How does a binder hold a site that offers both a strand edge and the side of a helix? The strand's backbone needs hydrogen-bond partners, the greasy side chains beside it need cover, and the helix's charged groups must stay wet or find a partner. The target is a bacterial anti-sigma factor antagonist, and the binder is a nanobody. Nothing here is measured: the structures and the effects on binding all come from a predictive model.

Target sequence: MAMRGSLVIGLNTDLDHHLADEIREVIDEVVEERGIRSIIFDFSKVTFMDSSGIGLIMGRYKKMHRTGRIAIVSPCRNVERILQISGLYKIVTVFGELGEAIESCEVHDDQICAGGGRNNAKY

Starting nanobody: QVQLQESGGGLVQAGGSLRLSCAASGSISSSASWGWYRQAPGKQREFVAISGEYFILYAGSVKGRFTISRDNAKNTVYLQMNSLEPEDTAVYYCNVDQDGDEYWGQGTQVTVSA

Numbering runs sequentially along each chain, with no antibody scheme. The binder's Tyr54, Ile56 and Tyr58 in CDR2, and Gly60 just beyond, pair backbone to backbone with the target's Asn12, Gly10, Val8 and Ser6. Between them, the binder's Phe55 rests on the target helix at Ile23 and Val26, and its Leu57 covers the strand's Leu7 and Ile9. Every swap is in the binder, and each trial is compared with the current lead, initially this design.

What happens with Phe55Ile and Ile56Leu? Predicted binding is greatly reduced. The ring at 55 lay against the target's Ile23 and Val26, while residue 56 bonded to Gly10 through its backbone. Both replacements are still hydrophobic, yet the model finds no reliable placement for the binder, so there are no new contacts to explain the loss.

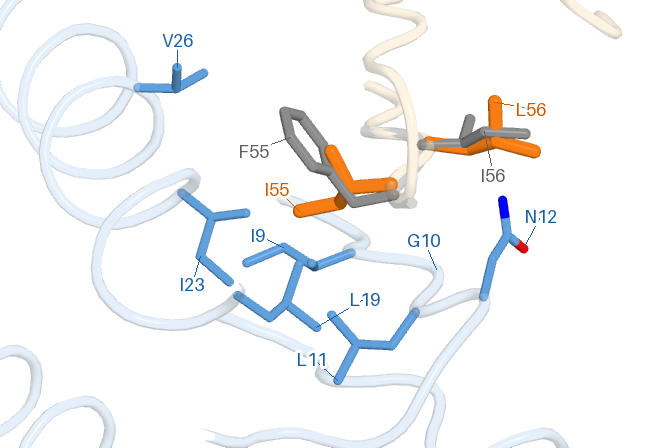
Phe55Ile and Ile56Leu near the target's Gly10, Ile23 and Val26, with old side chains gray, new ones orange and target residues blue. Throughout, dashed lines are the polar contacts of just the one model drawn; a bond that most other predictions lack is treated as absent in the text.

What if Phe55Ile is paired with Ile56His? The calculation strongly disfavors this too. A polar ring now sits at the position that paired with the target's Gly10, and the complex is again uncertain. Ile55 is common to both trials and therefore suspect, but it is not tested alone.

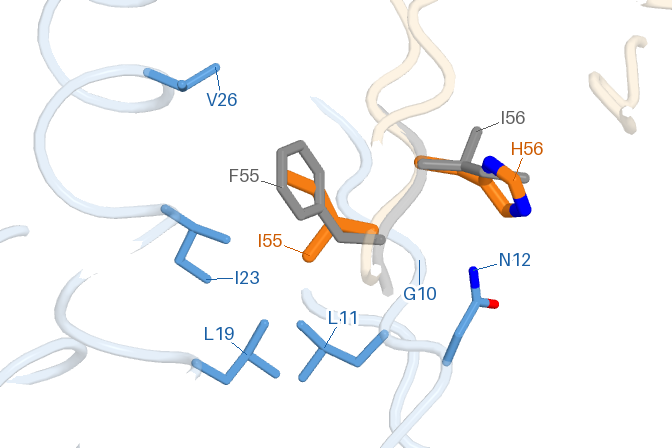
Phe55Ile and Ile56His beside the target's Gly10, Leu11, Ile23 and Val26.

How do Tyr54Trp and Phe55Met fare? Predicted binding is sharply reduced. Trp54 keeps the contacts with the target's Asn12 and Thr13 and reaches His18 and Glu22. Met55 retains Val26 but trades Ile23 for Leu19 and Glu22, and the binder's Glu46 leaves the target's Arg34. Those losses may matter, and touching more residues evidently need not mean a better fit.

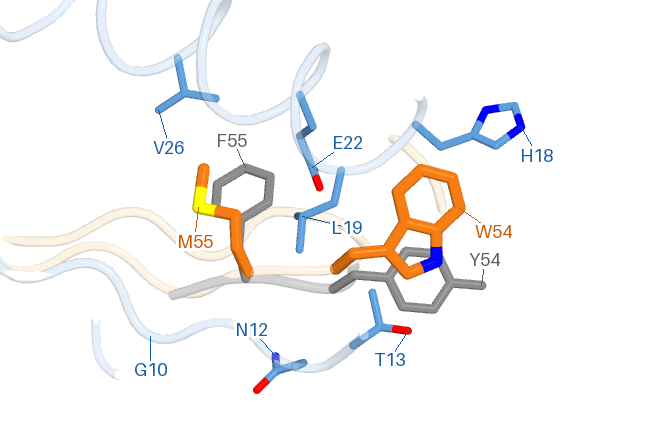
Tyr54Trp and Phe55Met among the target's Thr13, His18, Leu19, Glu22 and Val26.

And Tyr54Leu with Leu57Trp? This pair is heavily disfavored by the calculation. Tyr54 lay along the target's Thr13 and Leu57 against Leu7 and Ile9, but the variant has no dependable arrangement. A bulky indole may be too large for the space between strand and helix.

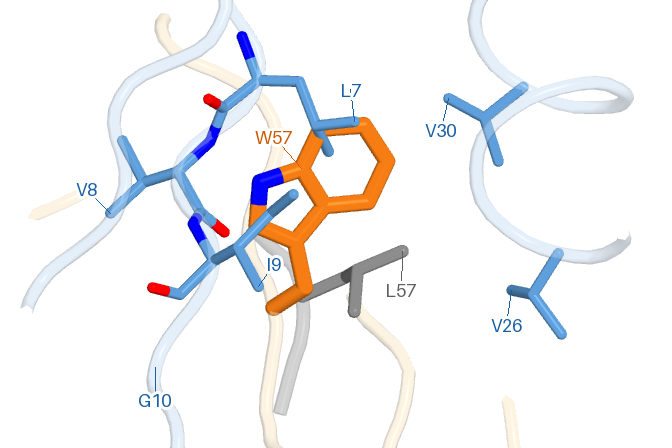
Leu57Trp, laid onto the earlier design's pose, near the target's Leu7, Ile9, Val26 and Val30.

What do Ile56Thr and Tyr58Trp do? Predicted binding is improved. Both keep their backbone bonds, to the target's Gly10 and Val8 respectively, and Trp58 now also leans against Val8. Threonine is more polar than isoleucine but shares the beta branching that suits a strand. Either swap could be responsible, and both enter the current lead.

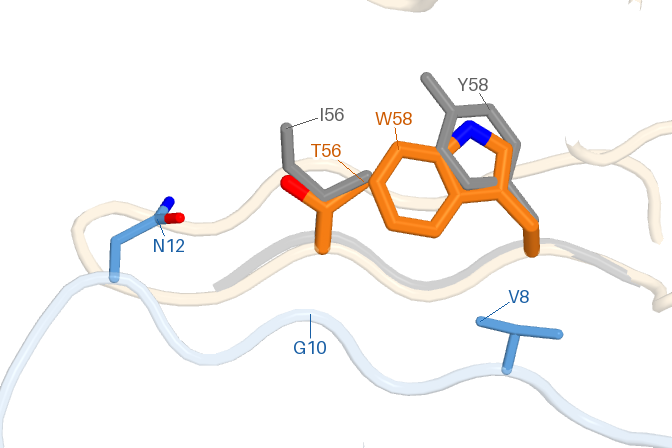
Ile56Thr and Tyr58Trp along the target's Val8, Gly10 and Asn12.

What about Tyr54Leu together with Phe55Leu? The calculation disfavors them by a wide margin. Two rings are removed, one from the target's Thr13 and one from Leu19, Ile23 and Val26, which Phe55 covers in the current lead. With no trustworthy model of the complex, the cause remains open.

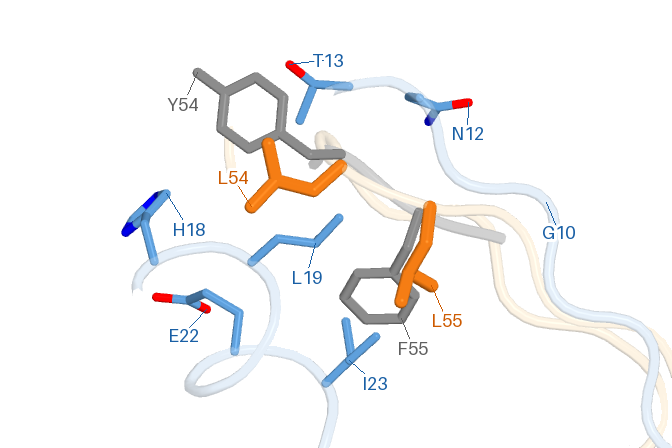
Tyr54Leu and Phe55Leu near the target's Asn12, Thr13, Leu19 and Ile23.

How does the design respond to Tyr54Lys and Ala59Val? Predicted binding is essentially unchanged. Lys54 keeps the backbone bond to the target's Asn12 and the contact with Thr13, suggesting that no ring is required there. Val59 grazes Ser6, as alanine did, and also Arg34. The binder's Phe47 gains a backbone bond to Arg34, while its Phe55 loses Val26. Neither swap is kept.

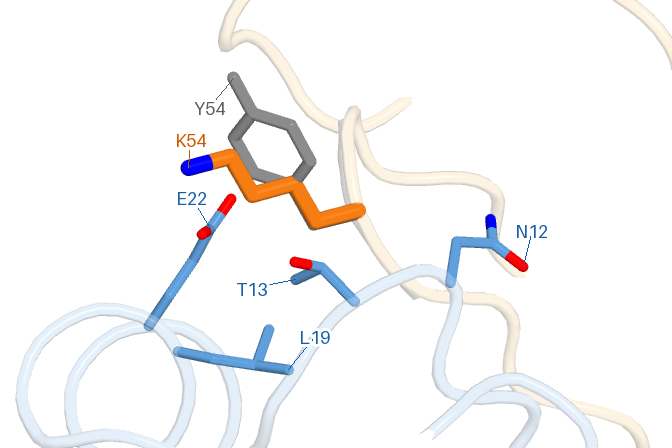
Tyr54Lys beside the target's Asn12, Thr13, Leu19 and Glu22.

What comes of Phe55Glu and Thr56His? Predicted binding is much reduced, and the binder cannot be placed with confidence. Glu55 would put an acid near the target's Glu22 and over greasy Ile23 and Val26, plausibly a costly combination. His56 also gives up beta branching at the position paired with Gly10.

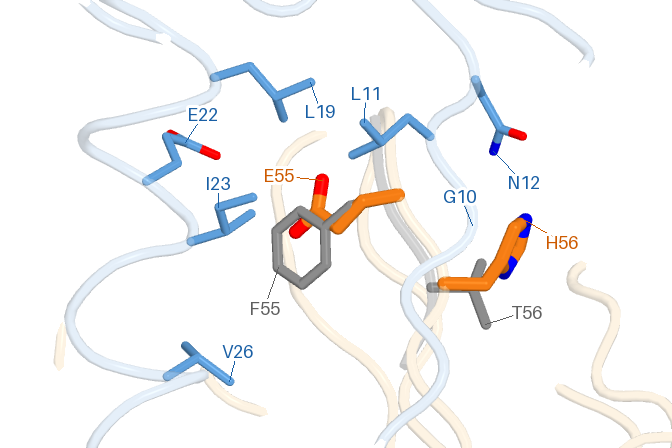
Phe55Glu and Thr56His near the target's Gly10, Glu22, Ile23 and Val26.

Where do Tyr54His and Asp97Lys take the design? They are favored by the calculation. His54 keeps the target's Asn12 and Thr13 and adds hydrogen bonds to Glu22, which also gains a backbone bond with the binder's Glu53. In CDR3, Asp97 had no lasting contact, whereas Lys97 forms a salt bridge with the target's Glu29. Both swaps supply partners for the helix's acids, a likely source of the gain, and both join the current lead.

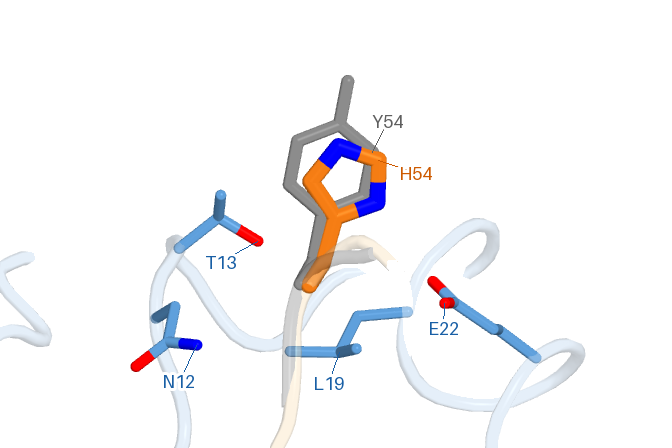
Tyr54His with the target's Asn12, Thr13, Leu19 and Glu22.

What is the effect of Phe55Ser and Ala59Asn? Predicted binding stays about level. Ser55 gives up the ring's cover of the target's Leu19, Ile23 and Val26 but hydrogen-bonds to Glu22, which may compensate. Asn59 only brushes Ser6, like alanine. Position 55 can thus do without a ring in this setting, though the current lead stands.

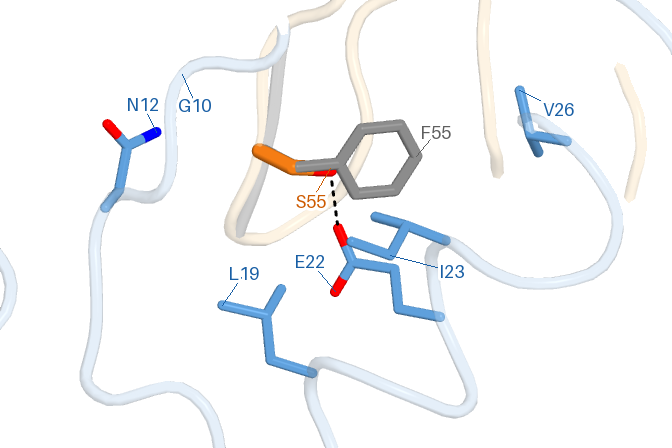
Phe55Ser facing the target's Leu19, Glu22, Ile23 and Val26.

How about Leu57Val and Trp58Tyr? The calculation shows no real preference. The shorter Val57 still meets the target's Leu7 and Ile9 but no longer reaches Val26. Tyr58 keeps only the backbone bond to Val8, and the binder's His54 loses its hydrogen bonds to Glu22. The contacts do not explain why these losses cost so little. The pair is set aside.

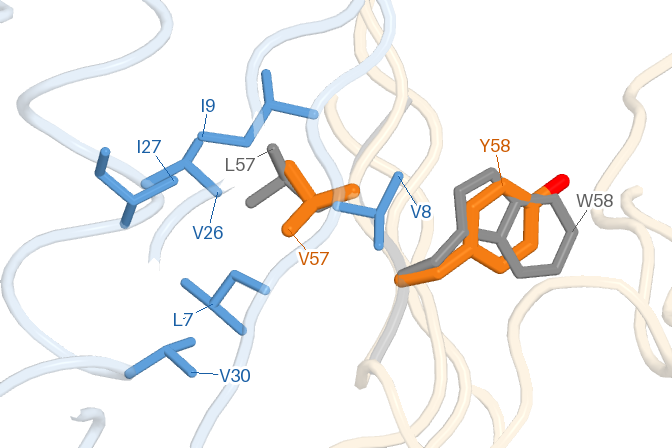
Leu57Val and Trp58Tyr near the target's Leu7, Val8, Ile9 and Val26.

What do Leu57Trp and Trp58His bring? Predicted binding is steeply reduced, with no credible docked structure. Leu57 sat among the target's Leu7, Ile9 and Val26, and Trp58 covered Val8. This second result with Trp57 fits the idea of crowding, although His58 may contribute.

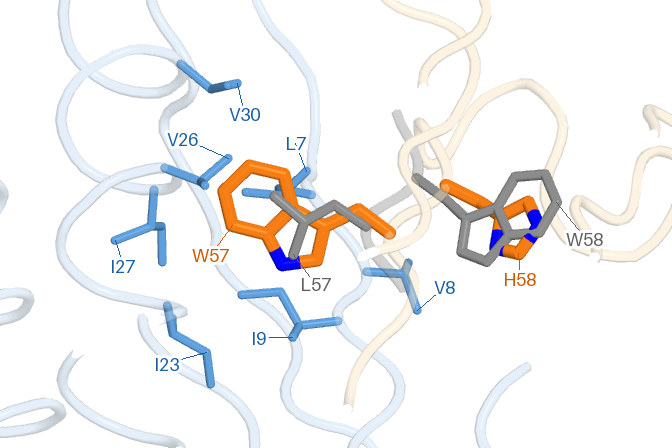
Leu57Trp and Trp58His beside the target's Leu7, Val8, Ile9 and Val26.

And if the swaps are Leu57Met and Trp58Phe? Predicted binding is improved. Met57 keeps the target's Leu7, Ile9 and Val26 and extends to Ile23 and Ile27. Phe58 retains just the backbone bond to Val8, and the binder's Phe55 loses Leu19. A slender, flexible chain filling the groove between strand and helix is the likeliest explanation, though Met57 is not tested alone. Both swaps pass into the current lead.

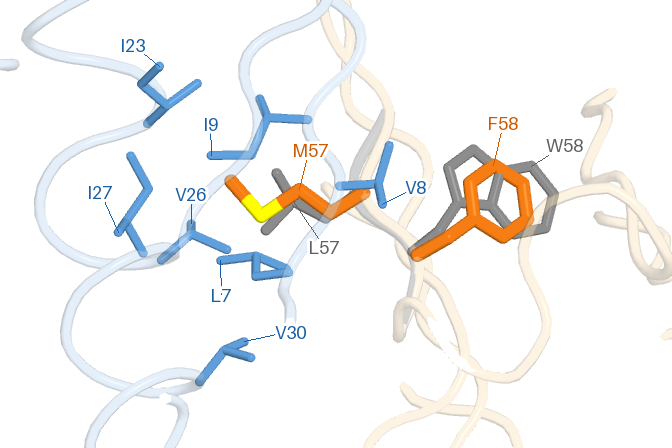
Leu57Met and Trp58Phe among the target's Leu7, Val8, Ile9, Ile23, Val26 and Ile27.

What follows from Phe55Tyr and Asp99Gly? They leave predicted binding much as it was. Tyr55 stays against the target's Glu22 and Ile23, exchanging Val26 for Leu19, so the added hydroxyl seems tolerable. Position 99, in CDR3, has no persistent contact as either residue. The binder's Glu46 loses a salt bridge to the target's Arg34, and neither swap is adopted.

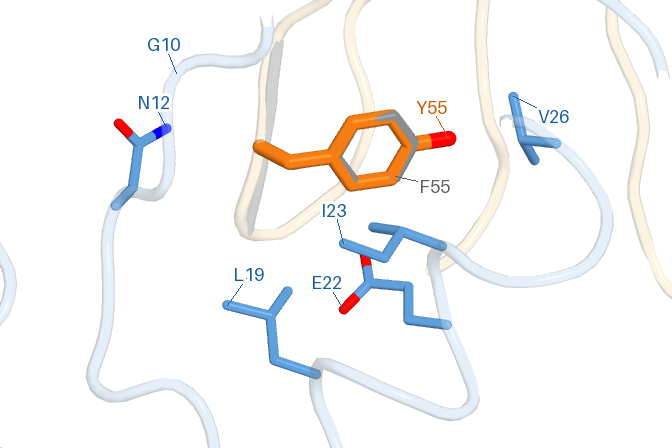
Phe55Tyr near the target's Leu19, Glu22, Ile23 and Val26.

How are Phe55Leu and Lys97Gln received? The calculation strongly disfavors them. Leu55 holds only the target's Ile23, losing Glu22 and Val26, and the binder's Glu53 and His54 each lose a hydrogen bond to Glu22. Neutral Gln97 merely skims the target's Glu29, while the binder's Glu102 comes close to that like charge. Thinner packing and poorer partners for the acids may both count.

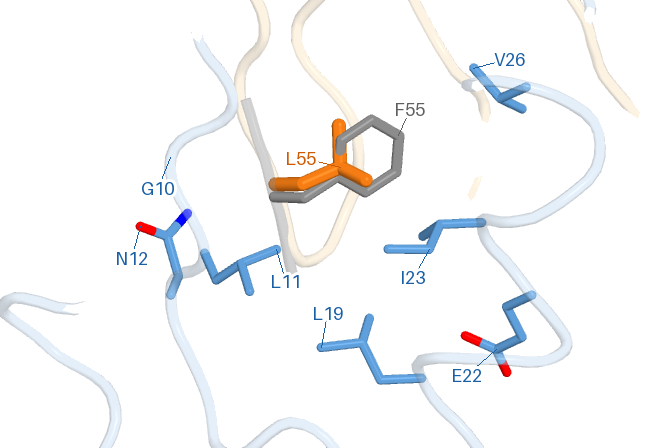
Phe55Leu beside the target's Leu19, Glu22, Ile23 and Val26.

What happens with Met57Tyr and Phe58Ala? Predicted binding is far reduced, and the binder shifts position. Tyr57 meets the target's Leu7 and Val26 but loses Ile9, Ile23 and Ile27, while Ala58 keeps the backbone bond to Val8. The binder's Phe47 comes off Leu7 and Val30, and its Lys63 gains a salt bridge to the target's Glu106. A rigid ring at 57 may fit the groove poorly, though the ring removed at 58 could also matter.

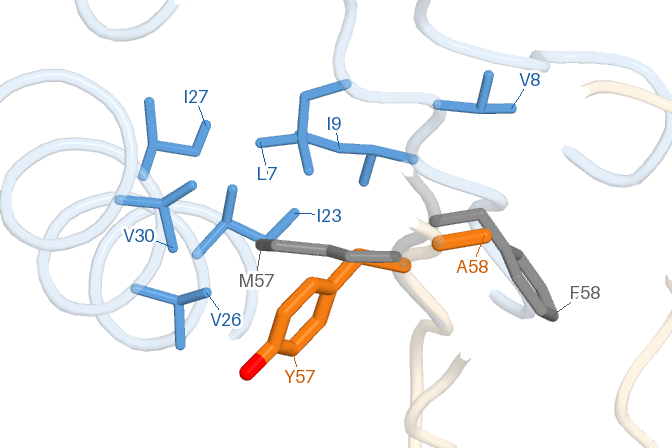
Met57Tyr and Phe58Ala near the target's Leu7, Val8, Ile9, Ile23 and Ile27.

What about His54Asn with Phe55Tyr? Predicted binding is effectively unchanged. Asn54 reproduces the hydrogen bonds to the target's Asn12 and Glu22 and still touches Thr13, so an amide can apparently stand in for the imidazole. Tyr55 keeps Glu22 and Ile23 but not Val26. The current lead is retained.

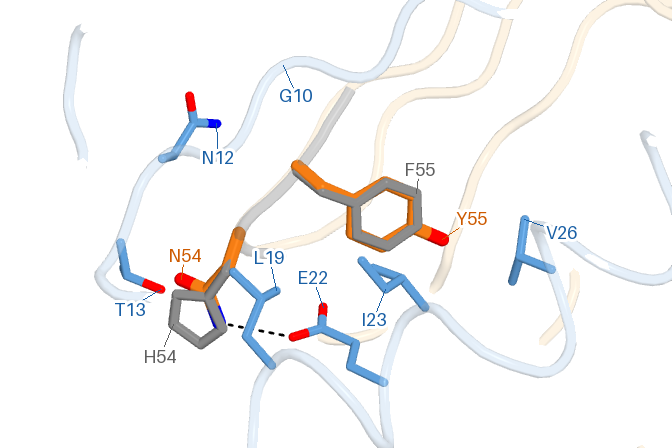
His54Asn and Phe55Tyr with the target's Asn12, Thr13, Glu22 and Ile23.

How do Phe58Tyr and Lys97Pro turn out? They are neither favored nor disfavored by the calculation. Tyr58 preserves the backbone bond to the target's Val8. Pro97 abandons the salt bridge to Glu29, and the binder's Glu46 and Met57 lose their salt bridge to Arg34 and contact with Ile23, respectively. The bridge to Glu29 therefore looks dispensable, and neither swap is carried forward.

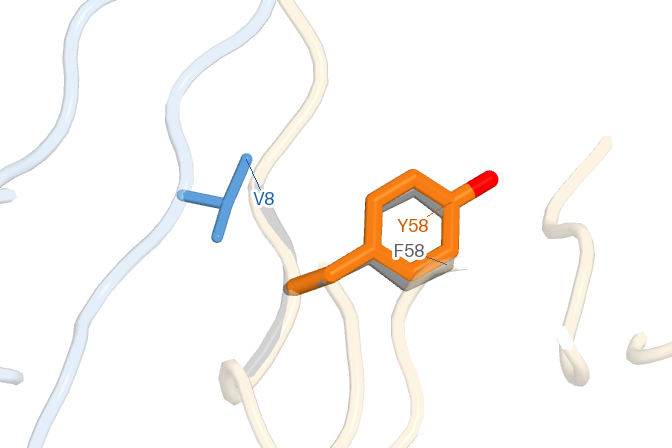
Phe58Tyr beside the target's Val8.

Which design is best overall? It carries Tyr54His, Ile56Thr, Leu57Met, Tyr58Phe and Asp97Lys. Its predicted binding is greatly improved over the start, and its interface is modelled with confidence.

Final nanobody: QVQLQESGGGLVQAGGSLRLSCAASGSISSSASWGWYRQAPGKQREFVAISGEHFTMFAGSVKGRFTISRDNAKNTVYLQMNSLEPEDTAVYYCNVKQDGDEYWGQGTQVTVSA

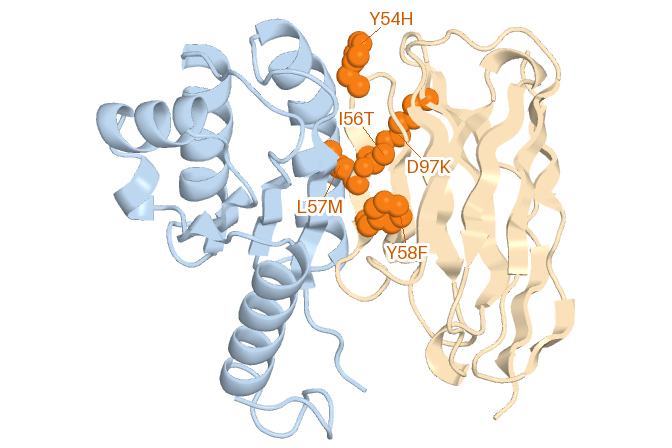
The whole final complex, with the target pale blue, the binder pale orange and side chains that differ from the start as orange spheres.

What, then, does this target want from a binder? The predictions favor backbone pairing from binder positions 54, 56, 58 and 60 to the target's strand edge. Position 57 does best with flexible, hydrophobic methionine, although leucine and valine are accommodated. Position 54 suits a hydrogen-bonding partner for the target's Glu22, such as histidine or asparagine. Position 55 accepts phenylalanine or tyrosine against the helix, or serine bonded to Glu22. Beta-branched threonine or isoleucine serves at 56, and phenylalanine, tyrosine or tryptophan at 58. Lysine at 97 complements the target's Glu29 but appears optional. Around this core, the framework's Phe47 and Lys63 cover hydrophobic patches, while its Arg45 and Glu46 pair with the target's Glu33 and Arg34.

The predictions argue against large rings at 57, against isoleucine, leucine, methionine or glutamate at 55, against leucine or tryptophan at 54, and against leucine or histidine at 56. Each of these warnings comes from paired swaps, so no single residue is proven to be the cause.